The target is a YhcH/YjgK/YiaL family protein from Paenibacillaceae: MIVDSIKQLQSYESLIPGMAKIMAFLSGCSDQMENGRYEIDGNRIYASVFEYDTVSPQEMKWESHREYIDLHVPLMGQECIFWAPVEELASIVDYNPDNDCEFYSGEYRQLLKATSGLYIFFFPADGHKVKCHLDGSSHVKKIVIKIKTT

The starting design is a 92-residue minibinder: GRRELERELARLQRELAALRNQAADLRRMMREAEAAVEREYAGLEGDGGARAEKEAELRAVRNYYYLQIDHVQDQINEVLIKIYYVREALAQ

Modelled complex:
């Protein structure tokens, strides 16, 4: 997991394939943009823009992805994100290539409050539980960019 | 008992298959709608106004179908988790 200020995103250009296209896309984004799917580089890099109200952590599932890296870019509101290495979590639904997802049970190692001005990378080894709150529901608008690992 | 858990597992497996078929149908319908947009704008690749209109139509098609696909996928994930716990109970 990488968490940093959105102003520092350029610092990861050598680590993340297609970062120049991602940064160009993000420069045109705002909290007023339409929800939906946006193509950045075919099926290799795409964005989903969506909104939700946060829920208690018991209602969300631990997950990981193998085919794509997640880049989360909050636009509005706040959420709590729970993180642990997948090797510390117990698999309860094996990896499904149809939706690039595996589900887990277990305890978090780290807790992060995510608000606008930050970005979060989840790599395949990053078990994460998102869309949560600890102290009251928040309406969140977020961009999730999927970046193919190969 | 065990017989009740086996009946529940069979029910969940049928529900899963139906949801997967529904998701596959939605994806097929989206691809067909995308192809229709491609045909509508065929030969207009150099027209900047037509390119902008095509992109907007493709986004509208994808948004319409992905909202439904995402909902069905959430239902699939819920059923898969239920199957896990029924199988755990059967292994006791």
């Amino acid at each position: 997991m990488i968490v940093d200020s959105i102003k520092q995103l350029q610092s990861y250009e050598s680590l993340i394939p297609g970062m120049a296209k991602i940064m160009a896309f993000l420069s045109g984004c705002s909290d007023q943009m339409e929800n939906g799917r946006y193509e950045i580089d075919g099926n290799r890099i795409y964005a989903s823009v969506f909104e939700y109200d946060t829920v208690s952590p018991q209602e969300m599932k631990w997950e990981s992805h193998r085919e794509y890296i997640d880049l989360h870019v909050p636009l509005m509101g706040q959420e709590c994100i729970f993180w642990a290495p997948v090797e510390e979590l117990a698999s309860i639904v094996d990896y499904n290539p149809d939706n690039d997802c595996e589900f887990y049970s277990g305890e978090y190692r780290q807790l992060l409050k995510a608000t606008s001005g930050l970005y979060i990378f989840f790599f395949p080894a990053d078990g994460h539980k998102v869309k949560c709150h600890l102290d009251g529901s928040s309406h969140v608008k977020k961009i999730v960019i999927k970046i193919k690992t190969t | 008992g065990r017989r009740e858990l086996e009946r529940e597992l069979a029910r969940l497996q049928r529900e899963l298959a139906a949801l997967r078929n529904q998701a596959a149908d939605l994806r097929r319908m989206m691809r067909e709608a995308e192809a229709a947009v491609e045909r509508e704008y065929a030969g207009l690749e150099g027209d900047g106004g037509a390119r902008a209109e095509k992109e907007a139509e493709l986004r509208a098609v994808r948004n319409y179908y992905y909202l439904q696909i995402d909902h069905v996928q959430d239902q699939i994930n819920e059923v898969l988790i239920k199957i896990y716990y029924v199988r755990e109970a059967l292994a006791q």

The binder lays its second helix across a surface of strands and loops. At one end, binder residues R59, N63 and Y66 meet the target's E34 to Y38 stretch. In the middle, binder Q73 and N77 reach the target's loop residue N99, with N77 also touching target F103. Farther along, binder L80, I81 and Y84 cover a patch formed by target K61, I92 and V93.

All structures and binding changes here come from a computational model, not from measurements.

## Variant 1: I81Q

Versus the starting design, I81Q is predicted to bind worse. The binder's I81 rests against target K61 and I92, where a branched hydrocarbon suits both the isoleucine and the greasy stem of the lysine. With glutamine there, the model cannot place the binder confidently. A polar amide is plausibly a poor match for this patch, and the starting design remains the current lead.

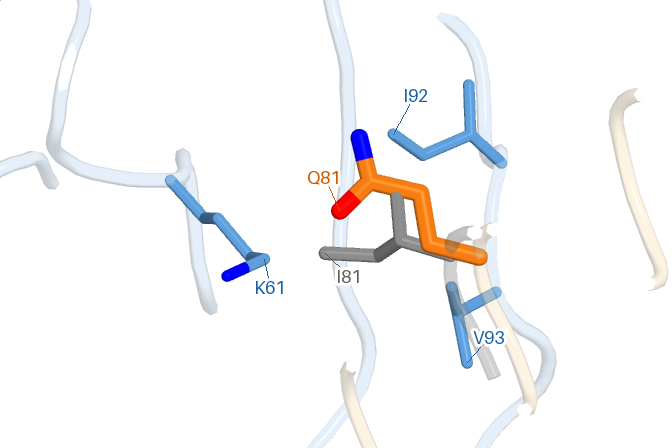
Binder mutation I81Q, with the old side chain in gray, the new one in orange, and target K61, I92 and V93 in blue. These views use one predicted model apiece and draw its polar contacts as dashes; the text goes by what most predictions agree on, which may be fewer bonds.

## Variant 2: Y84F

Put simply, Y84F is expected to leave this binder sticking to the target about as before. Tyrosine and phenylalanine both lean on target I92. They differ only by a hydroxyl, so the ring seems to supply whatever this contact is worth. The current lead keeps Y84.

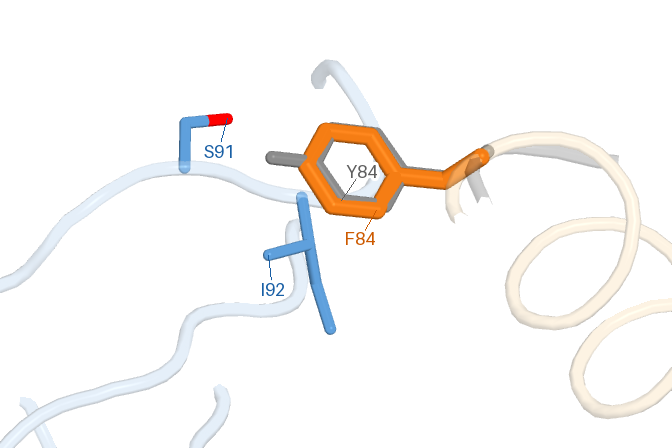
Binder mutation Y84F beside target S91 and I92.

## Variant 3: L67F

The predicted consequence of L67F is strengthened binding. The binder's L67 has no lasting contact with the target, whereas F67 lies against target G36 and R37. Glycine leaves its backbone exposed, and a flat ring can cover that surface along with the neighboring arginine.

Nearby, binder R59 now touches target E39, and binder N63 settles against target R37 and Y38, suggesting a closer fit at this end of the helix. This variant becomes the current lead.

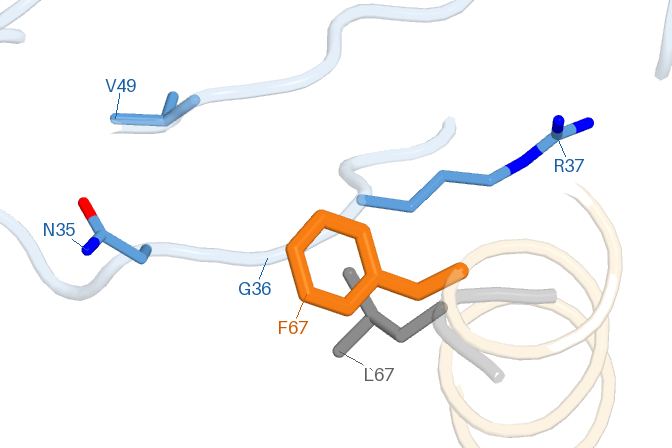
Binder mutation L67F with target N35, G36, R37 and V49, the old binder overlaid on the new pose.

## Variant 4: Y66R/Y85F

Per the model, Y66R/Y85F probably impairs recognition of the target. The binder's Y66 sits against target R37. Arginine keeps that contact but brings one positive charge close to another. At binder position 85, phenylalanine touches target K61 and I92 just as tyrosine does in the current lead.

Repulsion is the likelier explanation, though the mutations are not tested separately. Neither is kept.

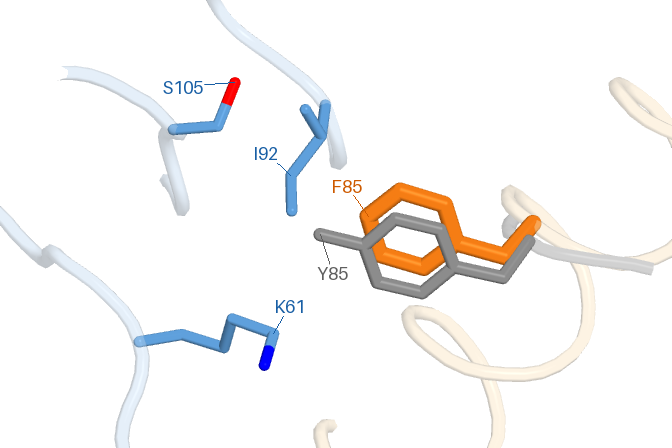
Binder mutation Y85F near target K61, I92 and S105.

## Variant 5: R59I/Q73K

The R59I/Q73K variant, set against the current lead, is a stronger predicted binder. The binder's I59 rests on target E39, as R59 does before the change. Binder K73 preserves glutamine's contact with target N99 and adds a hydrogen bond to the backbone of target D98.

Lysine's long reach and positive tip look well suited to a loop carrying an aspartate, but either mutation could be responsible for the gain. Both join L67F in the current lead.

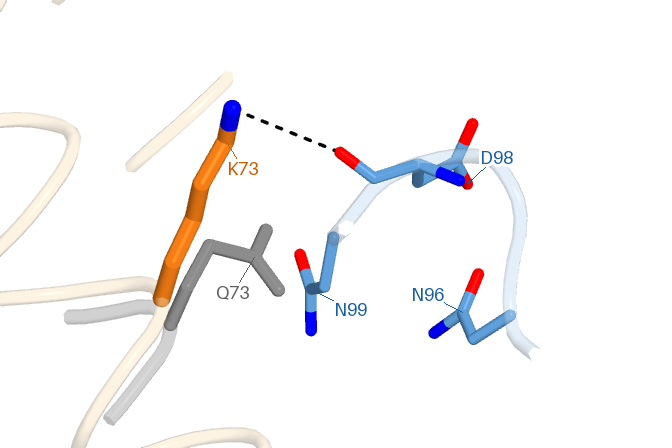
Binder mutation Q73K with target N96, D98 and N99.

## Variant 6: L80N

L80N appears inconsequential for predicted binding. Leucine and asparagine at this binder position both touch target V93. That a polar residue of similar size does about as well suggests the contact depends little on being hydrophobic. The current lead retains L80.

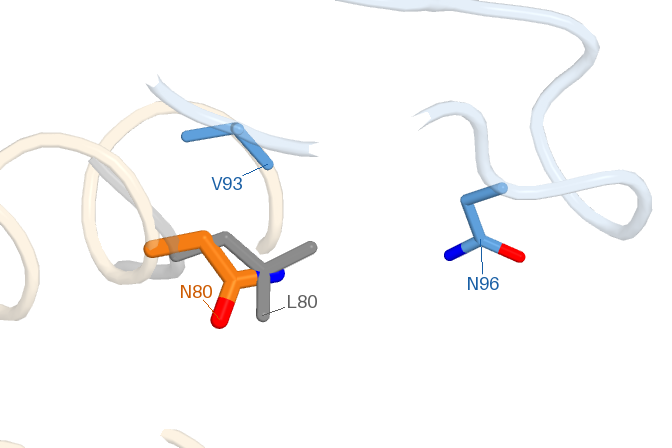
Binder mutation L80N beside target V93 and N96.

## Variant 7: N77W

Versus the current lead, N77W is computed to bind far worse. The binder's N77 hydrogen-bonds to target N99 while fitting against target F103. The tryptophan variant yields no reliable pose, so its contacts are unknown. A reasonable guess is that the bulky indole cannot fit where a small amide does, or reproduce its hydrogen bond. N77 stays.

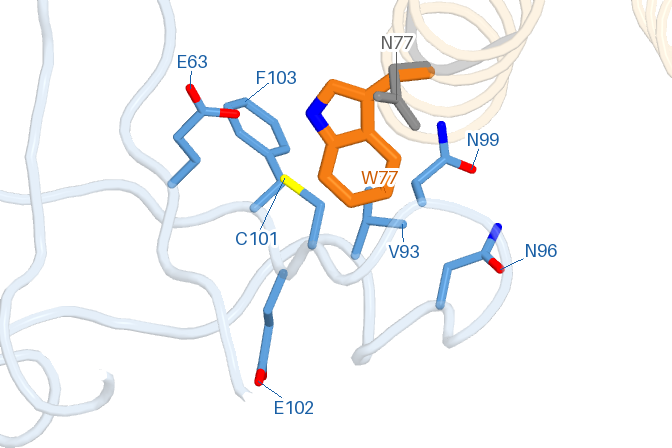
Binder mutation N77W among target residues including N99, C101 and F103.

## Variant 8: D70L

Put simply, D70L is predicted to make this binder stick much less tightly. In the current lead, binder D70 forms a salt bridge with target R37. Leucine has no charge to offer and finds no stable partner.

The effects spread along the helix. Binder Y66 gains contact with target S48, including a hydrogen bond, and binder F67 reaches target F50. Meanwhile, binder I59 loses target E39, and binder N63 loses both its contact with target Y38 and its hydrogen bond to the E39 backbone. The new contacts evidently do not compensate, and the mutation is dropped.

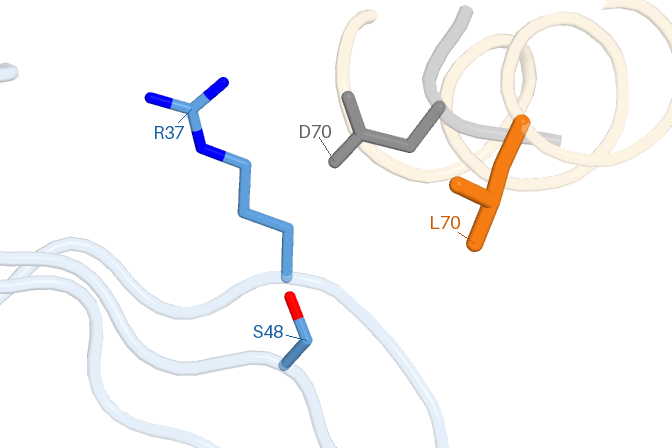
Binder mutation D70L with target R37 and S48.

## Variant 9: D70N

The modelled consequence of D70N is greatly weakened binding. Asparagine has nearly the shape of aspartate without the charge, yet it too fails to hold target R37. The binder shifts: its R62 gains a salt bridge with target E39, but its I59 leaves that glutamate and its N63 no longer nestles against target R37 and Y38.

Since greasy and polar replacements both fare badly, the negative charge is probably what matters here. D70 is retained.

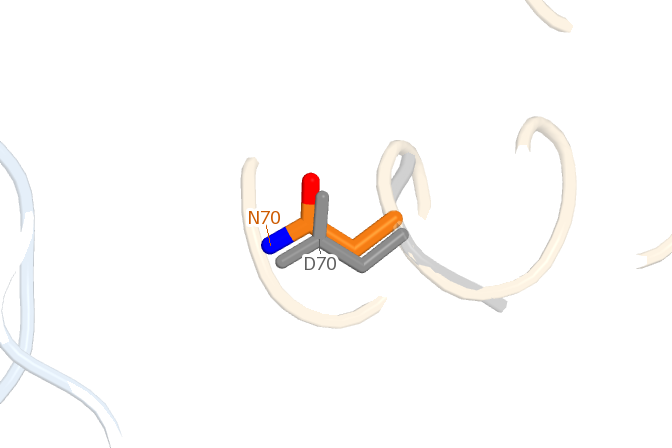
Binder mutation D70N, with the old binder overlaid on the new pose and no target residue near enough to draw.

## Variant 10: N63Y/L80D

Per the model, N63Y/L80D probably impairs recognition severely. The binder's N63 fits against target R37 and Y38 and hydrogen-bonds to the backbone of target R37 and E39, while binder L80 touches target V93. The variant cannot be positioned with confidence.

Tyrosine may be too large for a spot so close to the target's backbone, and aspartate may pay a price for shedding water beside a valine. The two effects cannot be separated, and both mutations are discarded.

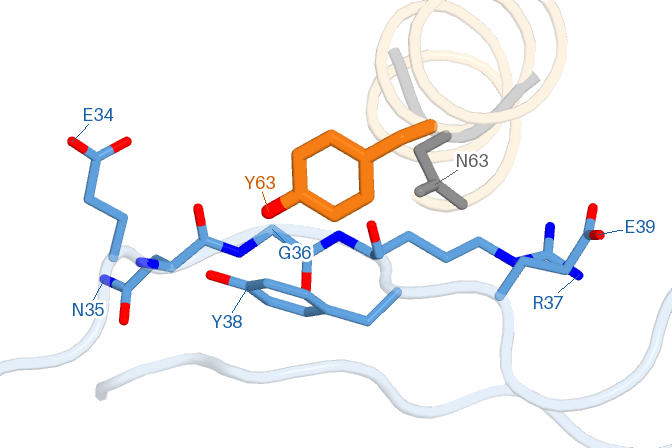
Binder mutation N63Y along target E34 to E39, with the variant overlaid on the earlier design's pose.

## Variant 11: K73R/I81Q

The K73R/I81Q variant, set against the current lead, is a far weaker binder in the model. Beforehand, binder K73 engages the target's D98 backbone and N99, and binder I81 lies against target K61 and F103. Afterward, no trustworthy pose emerges.

I81Q is also unfavorable alone in the starting design, which makes it a natural suspect, though arginine's broader tip could contribute. The current lead is unchanged.

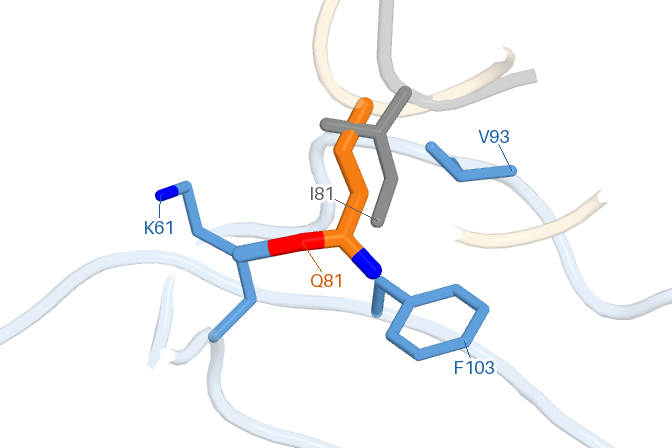
Binder mutation I81Q with target K61, V93 and F103.

## Variant 12: R62M/Y66L

R62M/Y66L appears highly detrimental to predicted binding. The binder's R62 only grazes target E39, and methionine makes no consistent contact. Binder L66 still touches target R37, as tyrosine does. Between them, binder N63 loses its contact with target Y38 and its hydrogen bond to the target's E39 backbone.

The direct changes look too modest to explain so large a drop. Losing a positive charge near the glutamate, or a flat ring against the arginine, may unsettle this part of the helix. Neither mutation is carried forward.

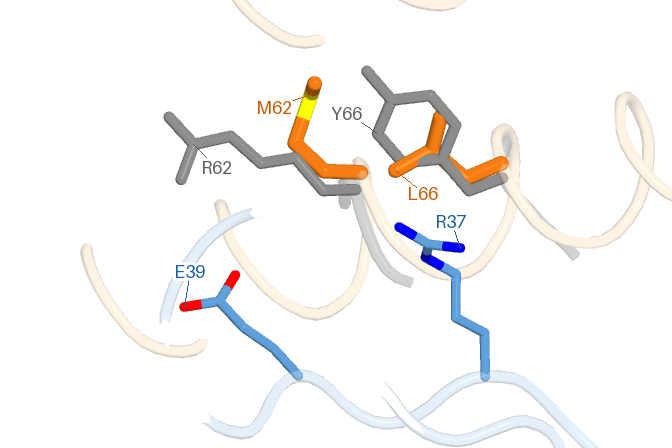
Binder mutations R62M/Y66L near target R37 and E39.

## Variant 13: F67N/N77V

Versus the current lead, F67N/N77V is expected to bind far worse. Binder N67 gives up the ring's contacts with target G36 and R37. Binder V77 still touches target F103, but its side chain cannot hydrogen-bond to target N99. Binder I59 and N63 also lose packing along target R37 to E39, although binder R62 gains a salt bridge to that glutamate.

Each mutation removes an interaction, so both may share the blame. F67 and N77 remain.

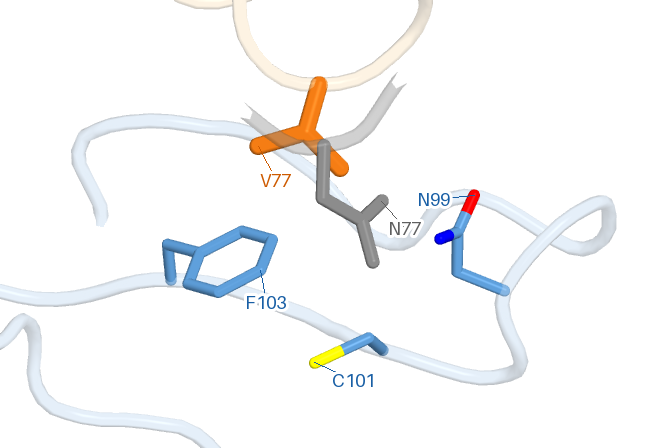
Binder mutation N77V with target N99, C101 and F103.

## Variant 14: I59S

Put simply, I59S makes the modelled binder stick less tightly. Isoleucine rests against target E39, while the shorter serine scarcely reaches it. Even a charged residue like glutamate has a hydrocarbon stem, and covering it probably takes more bulk than serine has. The current lead keeps I59.

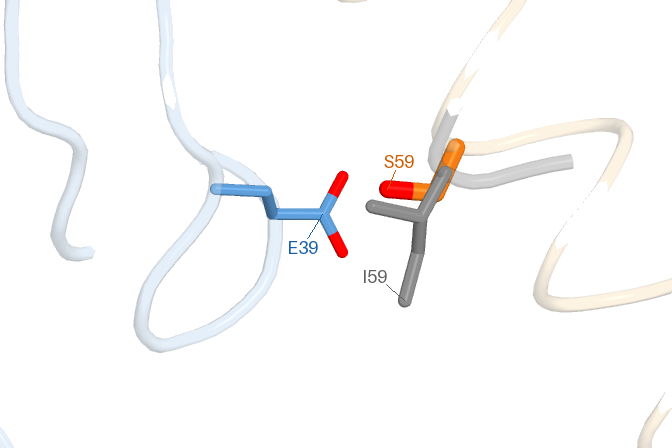
Binder mutation I59S beside target E39.

## Variant 15: I59S/Q75R

The computed consequence of I59S/Q75R is weakened binding. Binder S59 again only brushes target E39, and binder position 75 has no regular contact as either glutamine or arginine. The result resembles I59S alone, so the added charge offers no evident rescue. Both mutations are left behind.

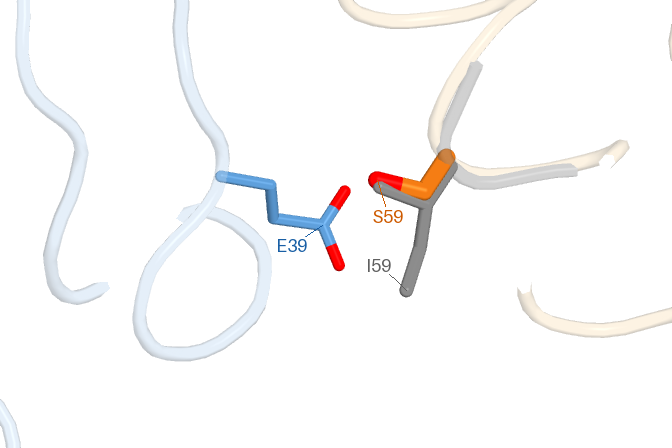
The binder's I59S mutation in this variant, with target E39.

## Variant 16: N63D

N63D appears beneficial to predicted binding. Like asparagine, binder D63 fits against target R37 and Y38 and hydrogen-bonds to the backbone of target E39. It trades the hydrogen bond to the target's R37 backbone for a salt bridge with that arginine's side chain.

The aspartate also presses against target E39, bringing like charges together. However, binder R62 now forms a salt bridge with that glutamate, which may offset the repulsion. N63D is kept.

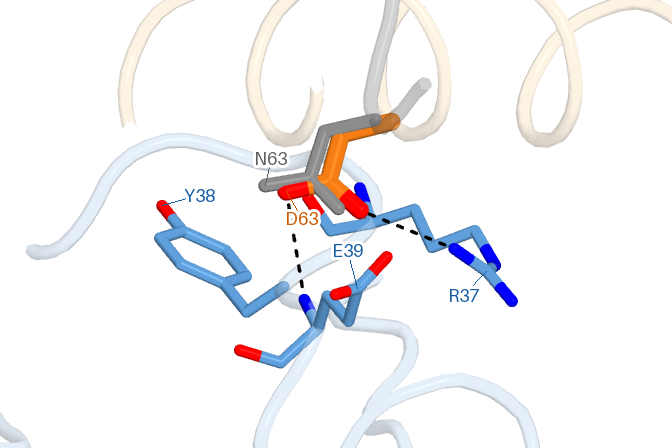
Binder mutation N63D with target R37, Y38 and E39.

## What this target wants

The best design overall carries R59I/N63D/L67F/Q73K. It is predicted to bind far better than the starting design, with a confidently modelled interface.

Its sequence is: GRRELERELARLQRELAALRNQAADLRRMMREAEAAVEREYAGLEGDGGARAEKEAELIAVRDYYYFQIDHVKDQINEVLIKIYYVREALAQ

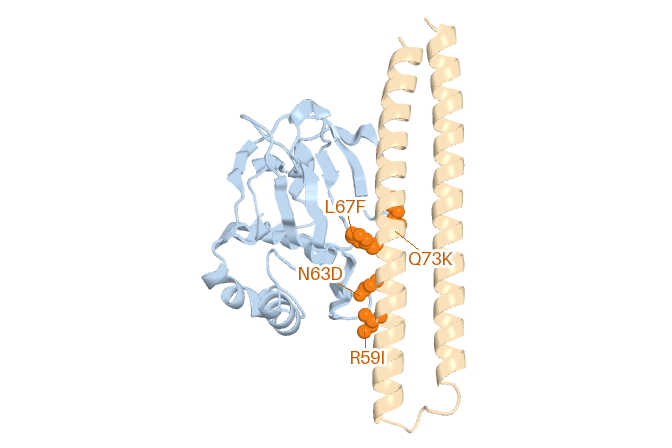
The final complex, with the target in pale blue, the binder in pale orange, and side chains that differ from the start as orange spheres.

Around target R37, the predictions favor acidic and aromatic side chains: a compact aspartate at binder position 63, phenylalanine at 67 and, less certainly, tyrosine at 66. Binder D70 is worth keeping too. Both neutral replacements are very costly before N63D arrives, although its salt bridge is not among the final design's contacts. Beside target E39, the favored arrangement has binder I59 for packing and R62 for opposite charge.

In the middle of the site, the best model uses binder K73 to reach the target's D98 backbone, and the small amide of binder N77 to hydrogen-bond to target N99. At the far end, the predictions favor a hydrophobic I81 on the binder against target K61, V93 and F103, with the rings of binder Y84 and Y85 on target I92. There is some freedom here, as binder position 80 accepts asparagine and 84 accepts phenylalanine.

On the binder, the predictions argue against serine at 59, an uncharged residue at 70, tryptophan at 77 and glutamine at 81. Paired mutations add more tentative warnings against a large ring at 63 and a positive charge at 66, both next to the target's R37.